The target is a ParB N-terminal domain-containing protein from Bacillota.

Target sequence: MEIQEIKIKDCIAFKDNPFKIRDTLDMELLVESIAENGVLIPIIVRKAKLNQYEVISGQRRIYACQKAGIESIPAIVEELSRDESIIMLVDANLHMMIQR

Starting antibody Fv, with VH and VL each numbered sequentially: VH: QVQLVESGGGVVQPGRSLRLSCAASGFTVRIDAMHWVRQAPGKGLEWVAVIRYKESDKYYADSVKGRFTISRDNSKNTLYLQMNSLRAEDTAVYYCARQAVSYSVYVKAFDIWGQGTMVTVSS VL: DIQMTQSPSTLSASVGDRVTITCRASQSIDDDLAWYQQKPGKAPKLLIYKASNLQSGVPLRFSGSGSGTEFTLTISSLQPDDFATYYCQQYDSLWTFGQGTKVEIK

This is the structural model for those sequences.
Amino acid sequence: MEIQEIKIKDCIAFKDNPFKIRDTLDMELLVESIAENGVLIPIIVRKAKLNQYEVISGQRRIYACQKAGIESIPAIVEELSRDESIIMLVDANLHMMIQR
Amino acid sequence: QVQLVESGGGVVQPGRSLRLSCAASGFTVRIDAMHWVRQAPGKGLEWVAVIRYKESDKYYADSVKGRFTISRDNSKNTLYLQMNSLRAEDTAVYYCARQAVSYSVYVKAFDIWGQGTMVTVSS
Amino acid sequence: DIQMTQSPSTLSASVGDRVTITCRASQSIDDDLAWYQQKPGKAPKLLIYKASNLQSGVPLRFSGSGSGTEFTLTISSLQPDDFATYYCQQYDSLWTFGQGTKVEIK
């Protein structure tokens, strides 16, 4: 797995993502952290058509980067099918919800 | 819910100064990119300035560089435009606007606008 | 700086007509383009962003297309509420608006 810098303008939402993120105090703190420290944990994407990337993990980090005026983000480009990507997205979000 | 309200417009003579305010409610101006956009009577829209998250991260239209200063006061949740050396061509309605951010796609369009405040520069 | 040119400057149409407004950029802006609607005495309202994405709450009769230097806003069936001035805006390098297109209903 190699970490790449990709342009945020080339990222698109994973179409079947059932999780919605709202602006909250936690988002303000994330923007501040990213502006000061950068993105420390790479996002996970898969290639889509026309040099675009579907975001599997890291939607909050992309949103925060846009607010901070950051144009590139470290990413891991996975070779996943659409079904495998949905499973990874759901498992990641369920794991976080169960731990809290 | 989310609202922007401009104030501080008025009639001033050329060469004088004026400070516009834009009070935000329902969100904070601290982390959003905030803009000023103006519209001369009977004319189109003209982008004036932006301030982004970092206070040093400010950009201006060439027509106002060196004369206008964008700033914000996070404790008052308020955006400002200091306008110095005003000219007749600065006569316009001044809007403040919030730059949109989307989870779906990259965007820098303006999703929330105030109702504007009128600035008239005449002798 | 990137110049945005709209055509036509003024358009007269009847309720039910299909209306197309064109916006041309002086250089490629990829799909970094928005469309706004403005009614007299009101602030602009965002309709379309990223050339073709419809803003929440905007009627489905509005659509946008294009990339590079040529863009269109289409109203599939003009309604009385659509009497307004429409502006395109590029946000690829700084922010520049077109001069506007006034849509008048016959």
């Amino acid at each position: 797995m190699e970490i790449q810098e990709i342009k945020i303008k080339d990222c698109i939402a994973f179409k079947d993502n059932p999780f919605k993120i709202r602006d909250t105090l936690d988002m303000e703190l994330l923007v501040e952290s990213i502006a000061e420290n950068g993105v420390l944990i790479p996002i996970i994407v898969r290639k889509a058509k026309l040099n675009q990337y579907e975001v599997i993990s890291g939607q909050r980090r992309i949103y925060a980067c846009q607010k901070a005026g950051i144009e590139s983000i470290p990413a891991i480009v996975e070779e996943l099918s659409r079904d495998e990507s949905i499973i990874m997205l759901v498992d990641a979000n369920l794991h976080m919800m169960i731990q809290r | 819910q989310v609202q922007l309200v401009e104030s501080g417009g008025g009639v001033v003579q050329p060469g004088r100064s004026l400070r516009l305010s834009c009070a935000a409610s329902g969100f904070t101006v601290r982390i959003d990119a905030m803009h000023w956009v103006r519209q001369a009577p009977g004319k189109g829209l003209e982008w004036v300035a932006v301030i982004r998250y970092k206070e040093s991260d400010k950009y201006y239209a060439d027509s106002v560089k060196g004369r206008f200063t964008i700033s914000r006061d996070n404790s008052k949740n308020t955006l400002y435009l200091q306008m110095n050396s005003l000219r007749a061509e600065d006569t316009a309605v001044y809007y403040c606007a919030r730059q949109a951010v989307s989870y779906s796609v990259y965007v820098k369009a303006f999703d929330i606008w105030g109702q504007g405040t009128m600035v008239t520069v005449s002798s | 700086d990137i110049q945005m040119t709209q055509s036509p400057s003024t358009l007269s149409a009847s309720v039910g007509d299909r209306v197309t407004i064109t916006c041309r950029a002086s250089q490629s802006i990829d799909d970094d383009l928005a469309w706004y609607q403005q009614k007299p005495g009101k602030a602009p309202k965002l309709l379309i962003y990223k050339a073709s994405n419809l803003q929440s709450g905007v009627p489905l009769r509005f659509s946008g297309s294009g990339s590079g230097t040529e863009f269109t806003l289409t109203i599939s069936s003009l309604q009385p509420d659509d009497f307004a001035t429409y502006y395109c805006q590029q946000y690829d390098s700084l922010w520049t608006f077109g001069q506007g297109t006034k849509v008048e209903i016959k």

All structures and outcomes described here are computed predictions that have not been checked by measurement.

The first mutant carries VH Y53→R and VH K54→M. In CDR-H2, Y53 lies against V31, E32 and A35 on a target helix, while K54 only grazes A35. The mutant is predicted to bind much more weakly than the starting design, which remains the template. No reliable bound structure emerges. A charged arginine may be a poor substitute for a ring covering nonpolar side chains, though the methionine could also contribute.

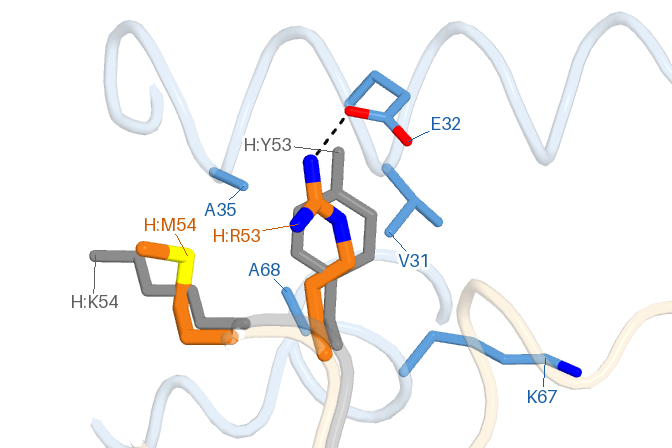
VH Y53→R and K54→M near target V31, E32 and A35, with old side chains in gray, new ones in orange and target residues in blue. These views use one predicted model apiece and draw its polar contacts as dashes; the text goes by what most predictions agree on, which may be fewer bonds.

Next come VH D32→E and VH S102→Y. D32 forms a salt bridge with target K67, and the backbone of S102 hydrogen-bonds to target Q66. Predicted binding is essentially unchanged, and the template stays. Both interactions survive, and VH K108 gains a salt bridge to target E71. The tolerance probably reflects the conserved negative charge and a backbone bond that needs no particular side chain.

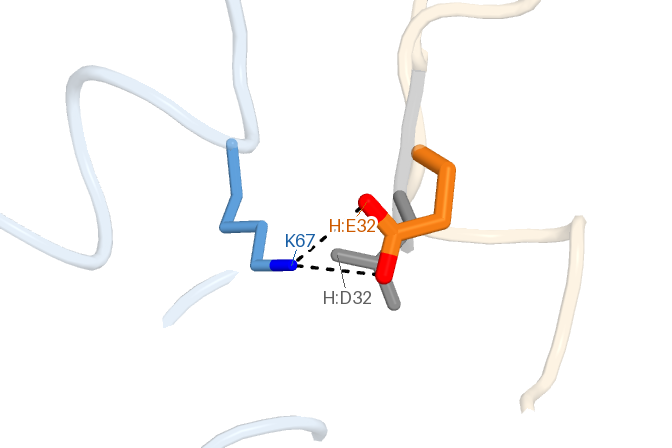
VH D32→E beside target K67.

VH T28→N and VH R30→N alter CDR-H1, where T28 hydrogen-bonds to target E28 and R30 forms salt bridges with target E28 and E32. This mutant underperforms in silico and is dropped. N28 only brushes E28 and N30 has no lasting contact, although VH Y103 now reaches target A13. Neutral amides likely complement this acidic patch less well.

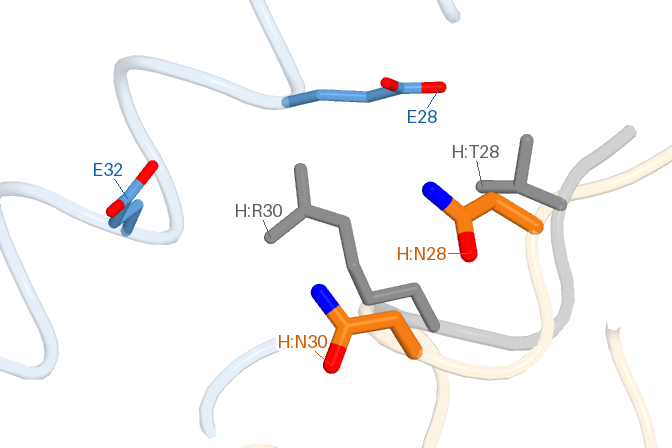
VH T28→N and R30→N with target E28 and E32.

VH I31→Y and VH Y53→F face the same helix. I31 rests on target E28, V31 and K67, and Y53 on target V31, E32 and A35. Together they are predicted to boost binding, and the mutant becomes the template. Y31 covers target E28, V31 and E32 and hydrogen-bonds to E32, while F53 keeps the old ring's contacts and adds target A68. VH R30 loses its bridge to E28. Fuller aromatic coverage around target V31 may outweigh that loss, but neither mutation can be credited alone.

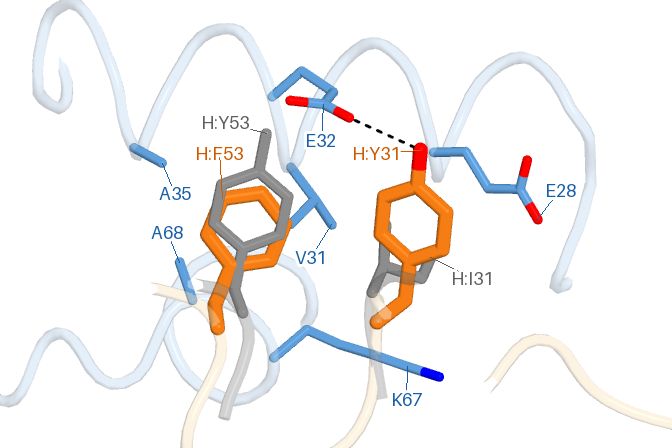
VH I31→Y and Y53→F among target E28, V31, E32, A35 and A68.

The next mutant combines VH R52→Y and VH Y103→D. R52 forms a salt bridge with target E71, and Y103, in CDR-H3, sits against target I21 and Y63. It is predicted to bind more tightly, so both mutations enter the template. Y52 lies over target A68 and G69, small residues that plausibly leave room for a flat ring. D103 still touches I21 and Y63, hydrogen-bonds to the I21 backbone, and bonds through its own backbone to target Q59. These gains apparently offset the contacts that VH R30 and Y31 lose with target E32.

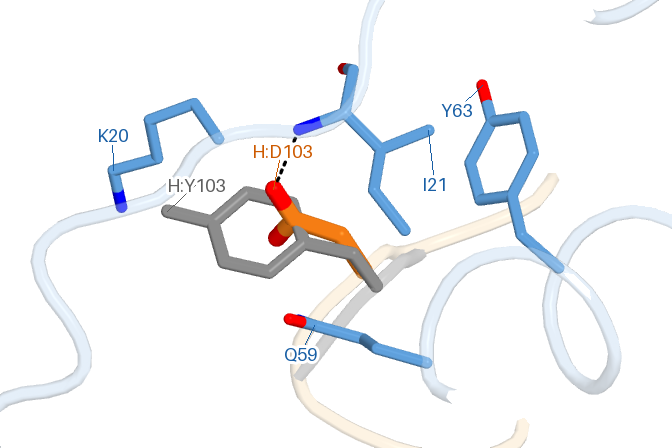
VH Y103→D with target K20, I21, Q59 and Y63.

VH Y52→F removes the hydroxyl from the ring over target A68 and G69, and VH V105→G removes a side chain that skims target I12 and Q66. The pair is expected to reduce affinity sharply and is not kept. The complex cannot be modelled with confidence. Glycine may make CDR-H3 too flexible, or the hydroxyl may matter more than its contacts suggest.

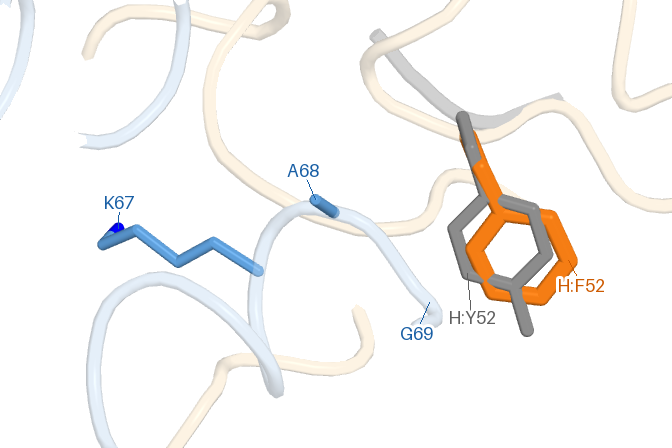
VH Y52→F near target K67, A68 and G69.

VH T28→N returns, now with VL D32→V. In this template VH T28 only grazes target E28, while VL D32 forms a salt bridge with target K9. The mutant outperforms the template in silico and replaces it. N28 stays at the edge of E28, and V32 scarcely reaches K9. Elsewhere, VH Y106 gains a hydrogen bond to target E71 and the VH V107 backbone gains one to target Q66, while VL D30 comes near the like-charged target D10. The mutated residues' own contacts do not explain the gain, which may come from a resettling of CDR-H3.

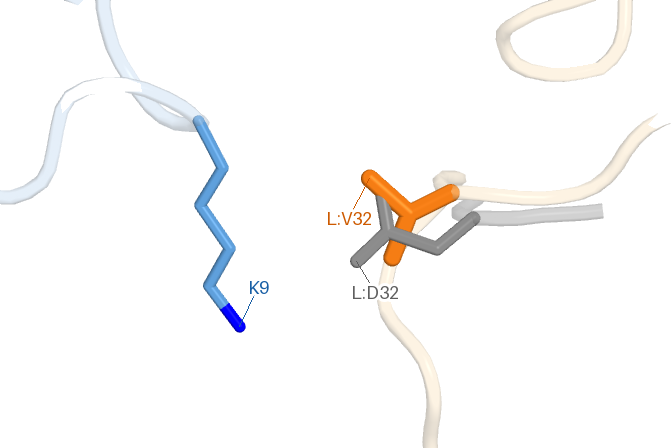
VL D32→V beside target K9.

VH A33→W and VH V101→I both add bulk. A33 lightly touches target K67, and V101 nestles against Y63, Q66 and K67 on that same target helix. Binding is predicted to diminish greatly, leaving the template as it is. No dependable binding mode is found, possibly because there is little spare room against this helix.

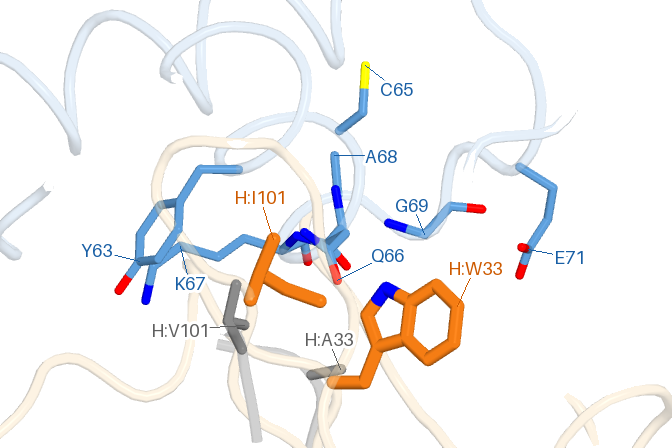
VH A33→W and V101→I with target Y63, Q66, K67 and A68.

Another mutant pairs VH Y52→T with VH V105→G. Y52 covers target A68 and G69, and V105 makes glancing contact with target C11, I12 and Q66. It underperforms heavily in silico and is discarded. Its placement on the target is uncertain. Both glycine-bearing mutants fare alike, which casts suspicion on the loss of V105, but both also replace Y52, so the causes cannot be separated.

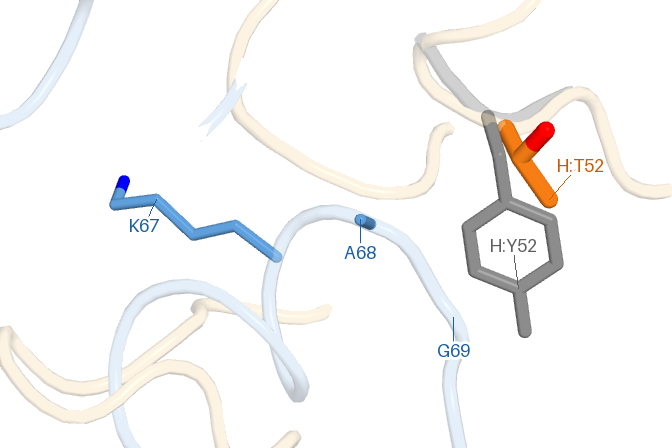
VH Y52→T near target K67, A68 and G69.

VH K54→T and VL D31→E lie at the rim, where K54 brushes target A35 and D31 brushes target Q52. The mutant is predicted to bind far more weakly, and the template stands. It yields no trustworthy complex, and the faint original contacts do not account for so large an effect.

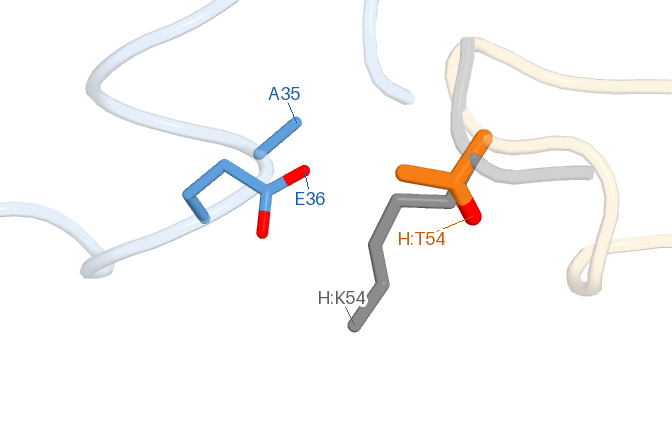
VH K54→T next to target A35 and E36.

In CDR-H3, VH S104→M accompanies VH Y106→D. S104 shares a backbone-to-backbone hydrogen bond with target A13, while Y106 leans on target I8 and K9 and hydrogen-bonds to target E71. These mutations are expected to reduce affinity steeply, and neither is retained. The bound arrangement is unresolved. Aspartate probably cannot replace the ring's packing and may repel E71, while methionine could crowd the backbone pairing.

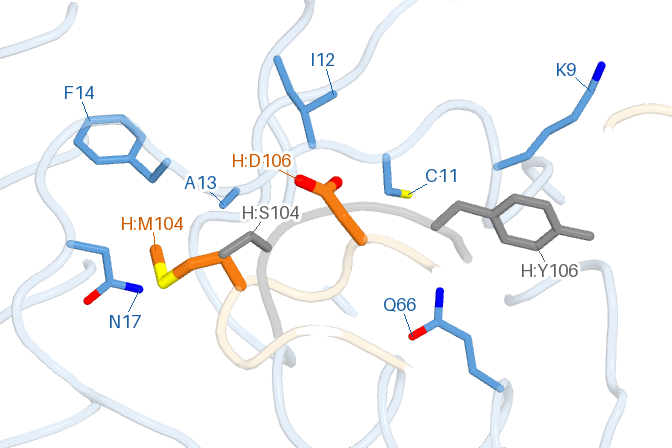
VH S104→M and Y106→D with target K9, I12, A13 and Q66.

VH Y52→E and VH K108→R change the ring over target A68 and G69 and the lysine paired with target E71. In silico the mutant underperforms by a wide margin and is set aside. R108 keeps the salt bridge, but E52 hardly reaches G69. VH Y31 also loses contact with target V31, and VH Y106 its bond to E71. Placing an acid on a small uncharged patch near E71 seems the likelier cause.

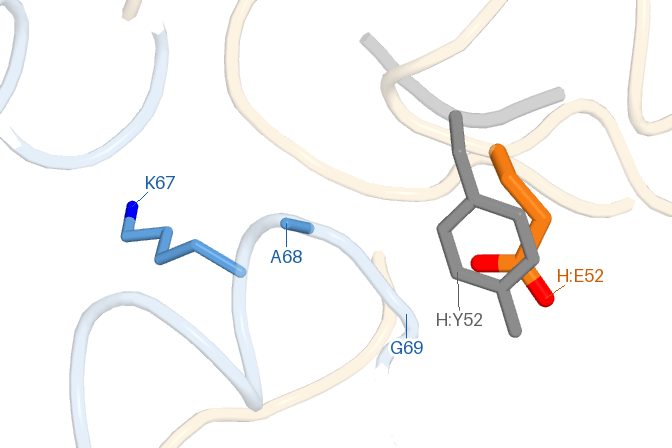
VH Y52→E near target K67, A68 and G69.

VH Y31→F is tried with VH D103→H. Y31 rests on target E28 and V31, while D103 contacts target I21 and Y63 and hydrogen-bonds to the I21 backbone. The pair is predicted to diminish binding, so the template is unchanged. F31 packs as tyrosine does, but H103 retains only the packing against I21. VH S102 loses its bond to target Q66, although VH R30 regains its bridge to target E32. The pattern suggests that histidine seats CDR-H3 less well.

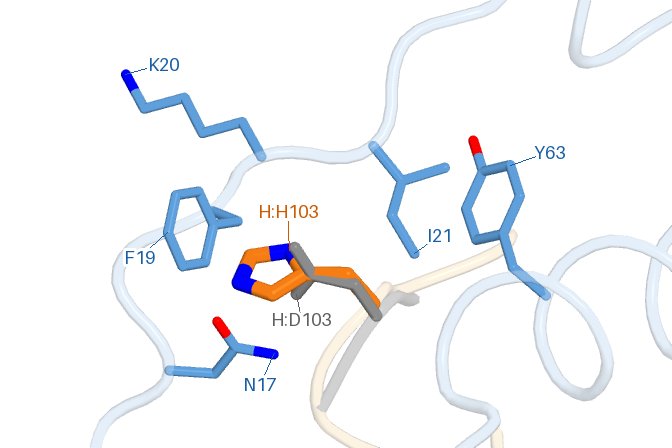
VH D103→H with target K20, I21 and Y63.

VH Y52→R restores the original residue at the position facing target A68 and G69, and VH D103→P replaces the aspartate against target I21 and Y63. This mutant is predicted to bind much more weakly and is not adopted. It has no well-defined position on the target. Since earlier templates accommodate R52, proline is the stronger suspect: it constrains the loop, and its side chain cannot hydrogen-bond.

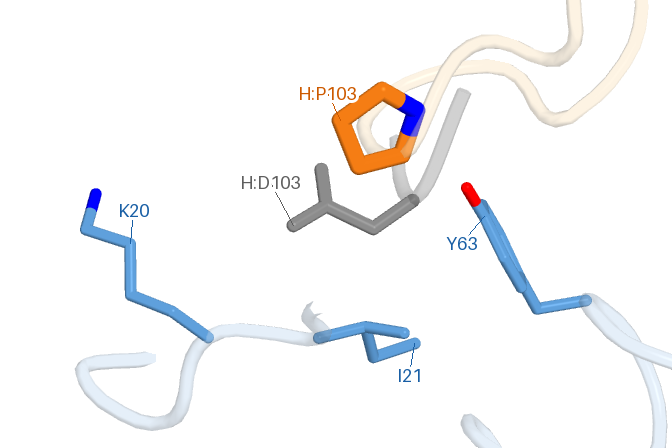
VH D103→P with target K20, I21 and Y63.

VL D31→Q and VL K50→F each remove a charge. D31 grazes target Q52, and K50 hydrogen-bonds to the backbone of target K9. They are expected to reduce affinity greatly, and the template is kept. No convincing complex results. Phenylalanine cannot donate the lysine's hydrogen bond, which may explain part of the loss, though VL D31 could matter too.

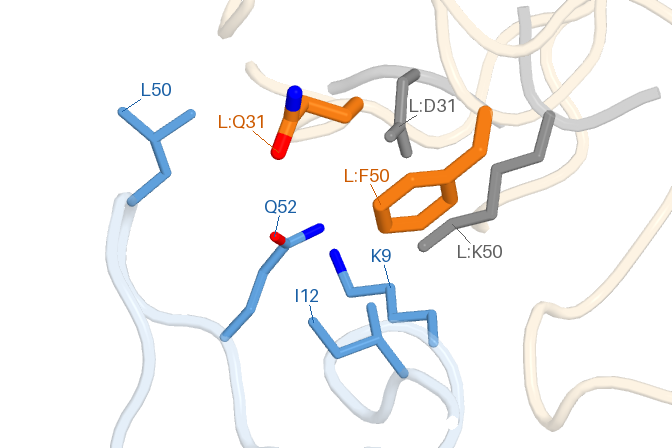
VL D31→Q and K50→F near target K9, I12, L50 and Q52.

The best design overall carries VH T28→N, I31→Y, R52→Y, Y53→F and Y103→D, together with VL D32→V. It is predicted to bind far more tightly than the starting design, and its interface is modelled with confidence.

Final sequences: VH: QVQLVESGGGVVQPGRSLRLSCAASGFNVRYDAMHWVRQAPGKGLEWVAVIYFKESDKYYADSVKGRFTISRDNSKNTLYLQMNSLRAEDTAVYYCARQAVSDSVYVKAFDIWGQGTMVTVSS VL: DIQMTQSPSTLSASVGDRVTITCRASQSIDDVLAWYQQKPGKAPKLLIYKASNLQSGVPLRFSGSGSGTEFTLTISSLQPDDFATYYCQQYDSLWTFGQGTKVEIK

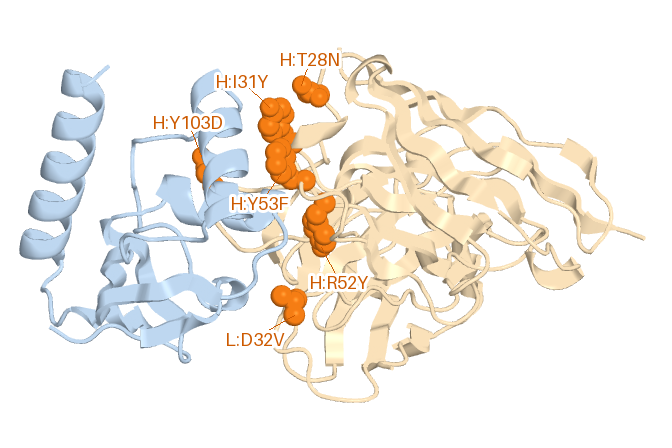
The final complex, with the target in pale blue, the binder in pale orange and side chains that differ from the start as orange spheres.

The predictions favor aromatic side chains on this target's helices: VH Y31 and F53 around target V31, and VH Y52 over target A68 and G69. In CDR-H3 they favor a compact VH V101 against target Y63, Q66 and K67, VH D103 at target I21, and the ring of VH Y106 on target I8 and K9. Backbone hydrogen bonds from VH S102 and V107 to target Q66, and from VH S104 to target A13, suggest that the loop's shape matters as well.

Favored charges are an acid at VH 32 for target K67, a base at VH 108 for target E71, and acids at VL 30 and 92 for target K9, whose backbone also bonds to VL K50. The acid at VL 32 appears dispensable.

Because every mutation is tested in a pair, the cautions are inferences. The predictions argue against charged replacements for the rings at VH 52, 53 and 106, added bulk at VH 33 and 101, histidine or proline at VH 103, glycine at VH 105 and loss of VL K50. Even VH K54 and VL D31, which scarcely meet the target, appear best left alone.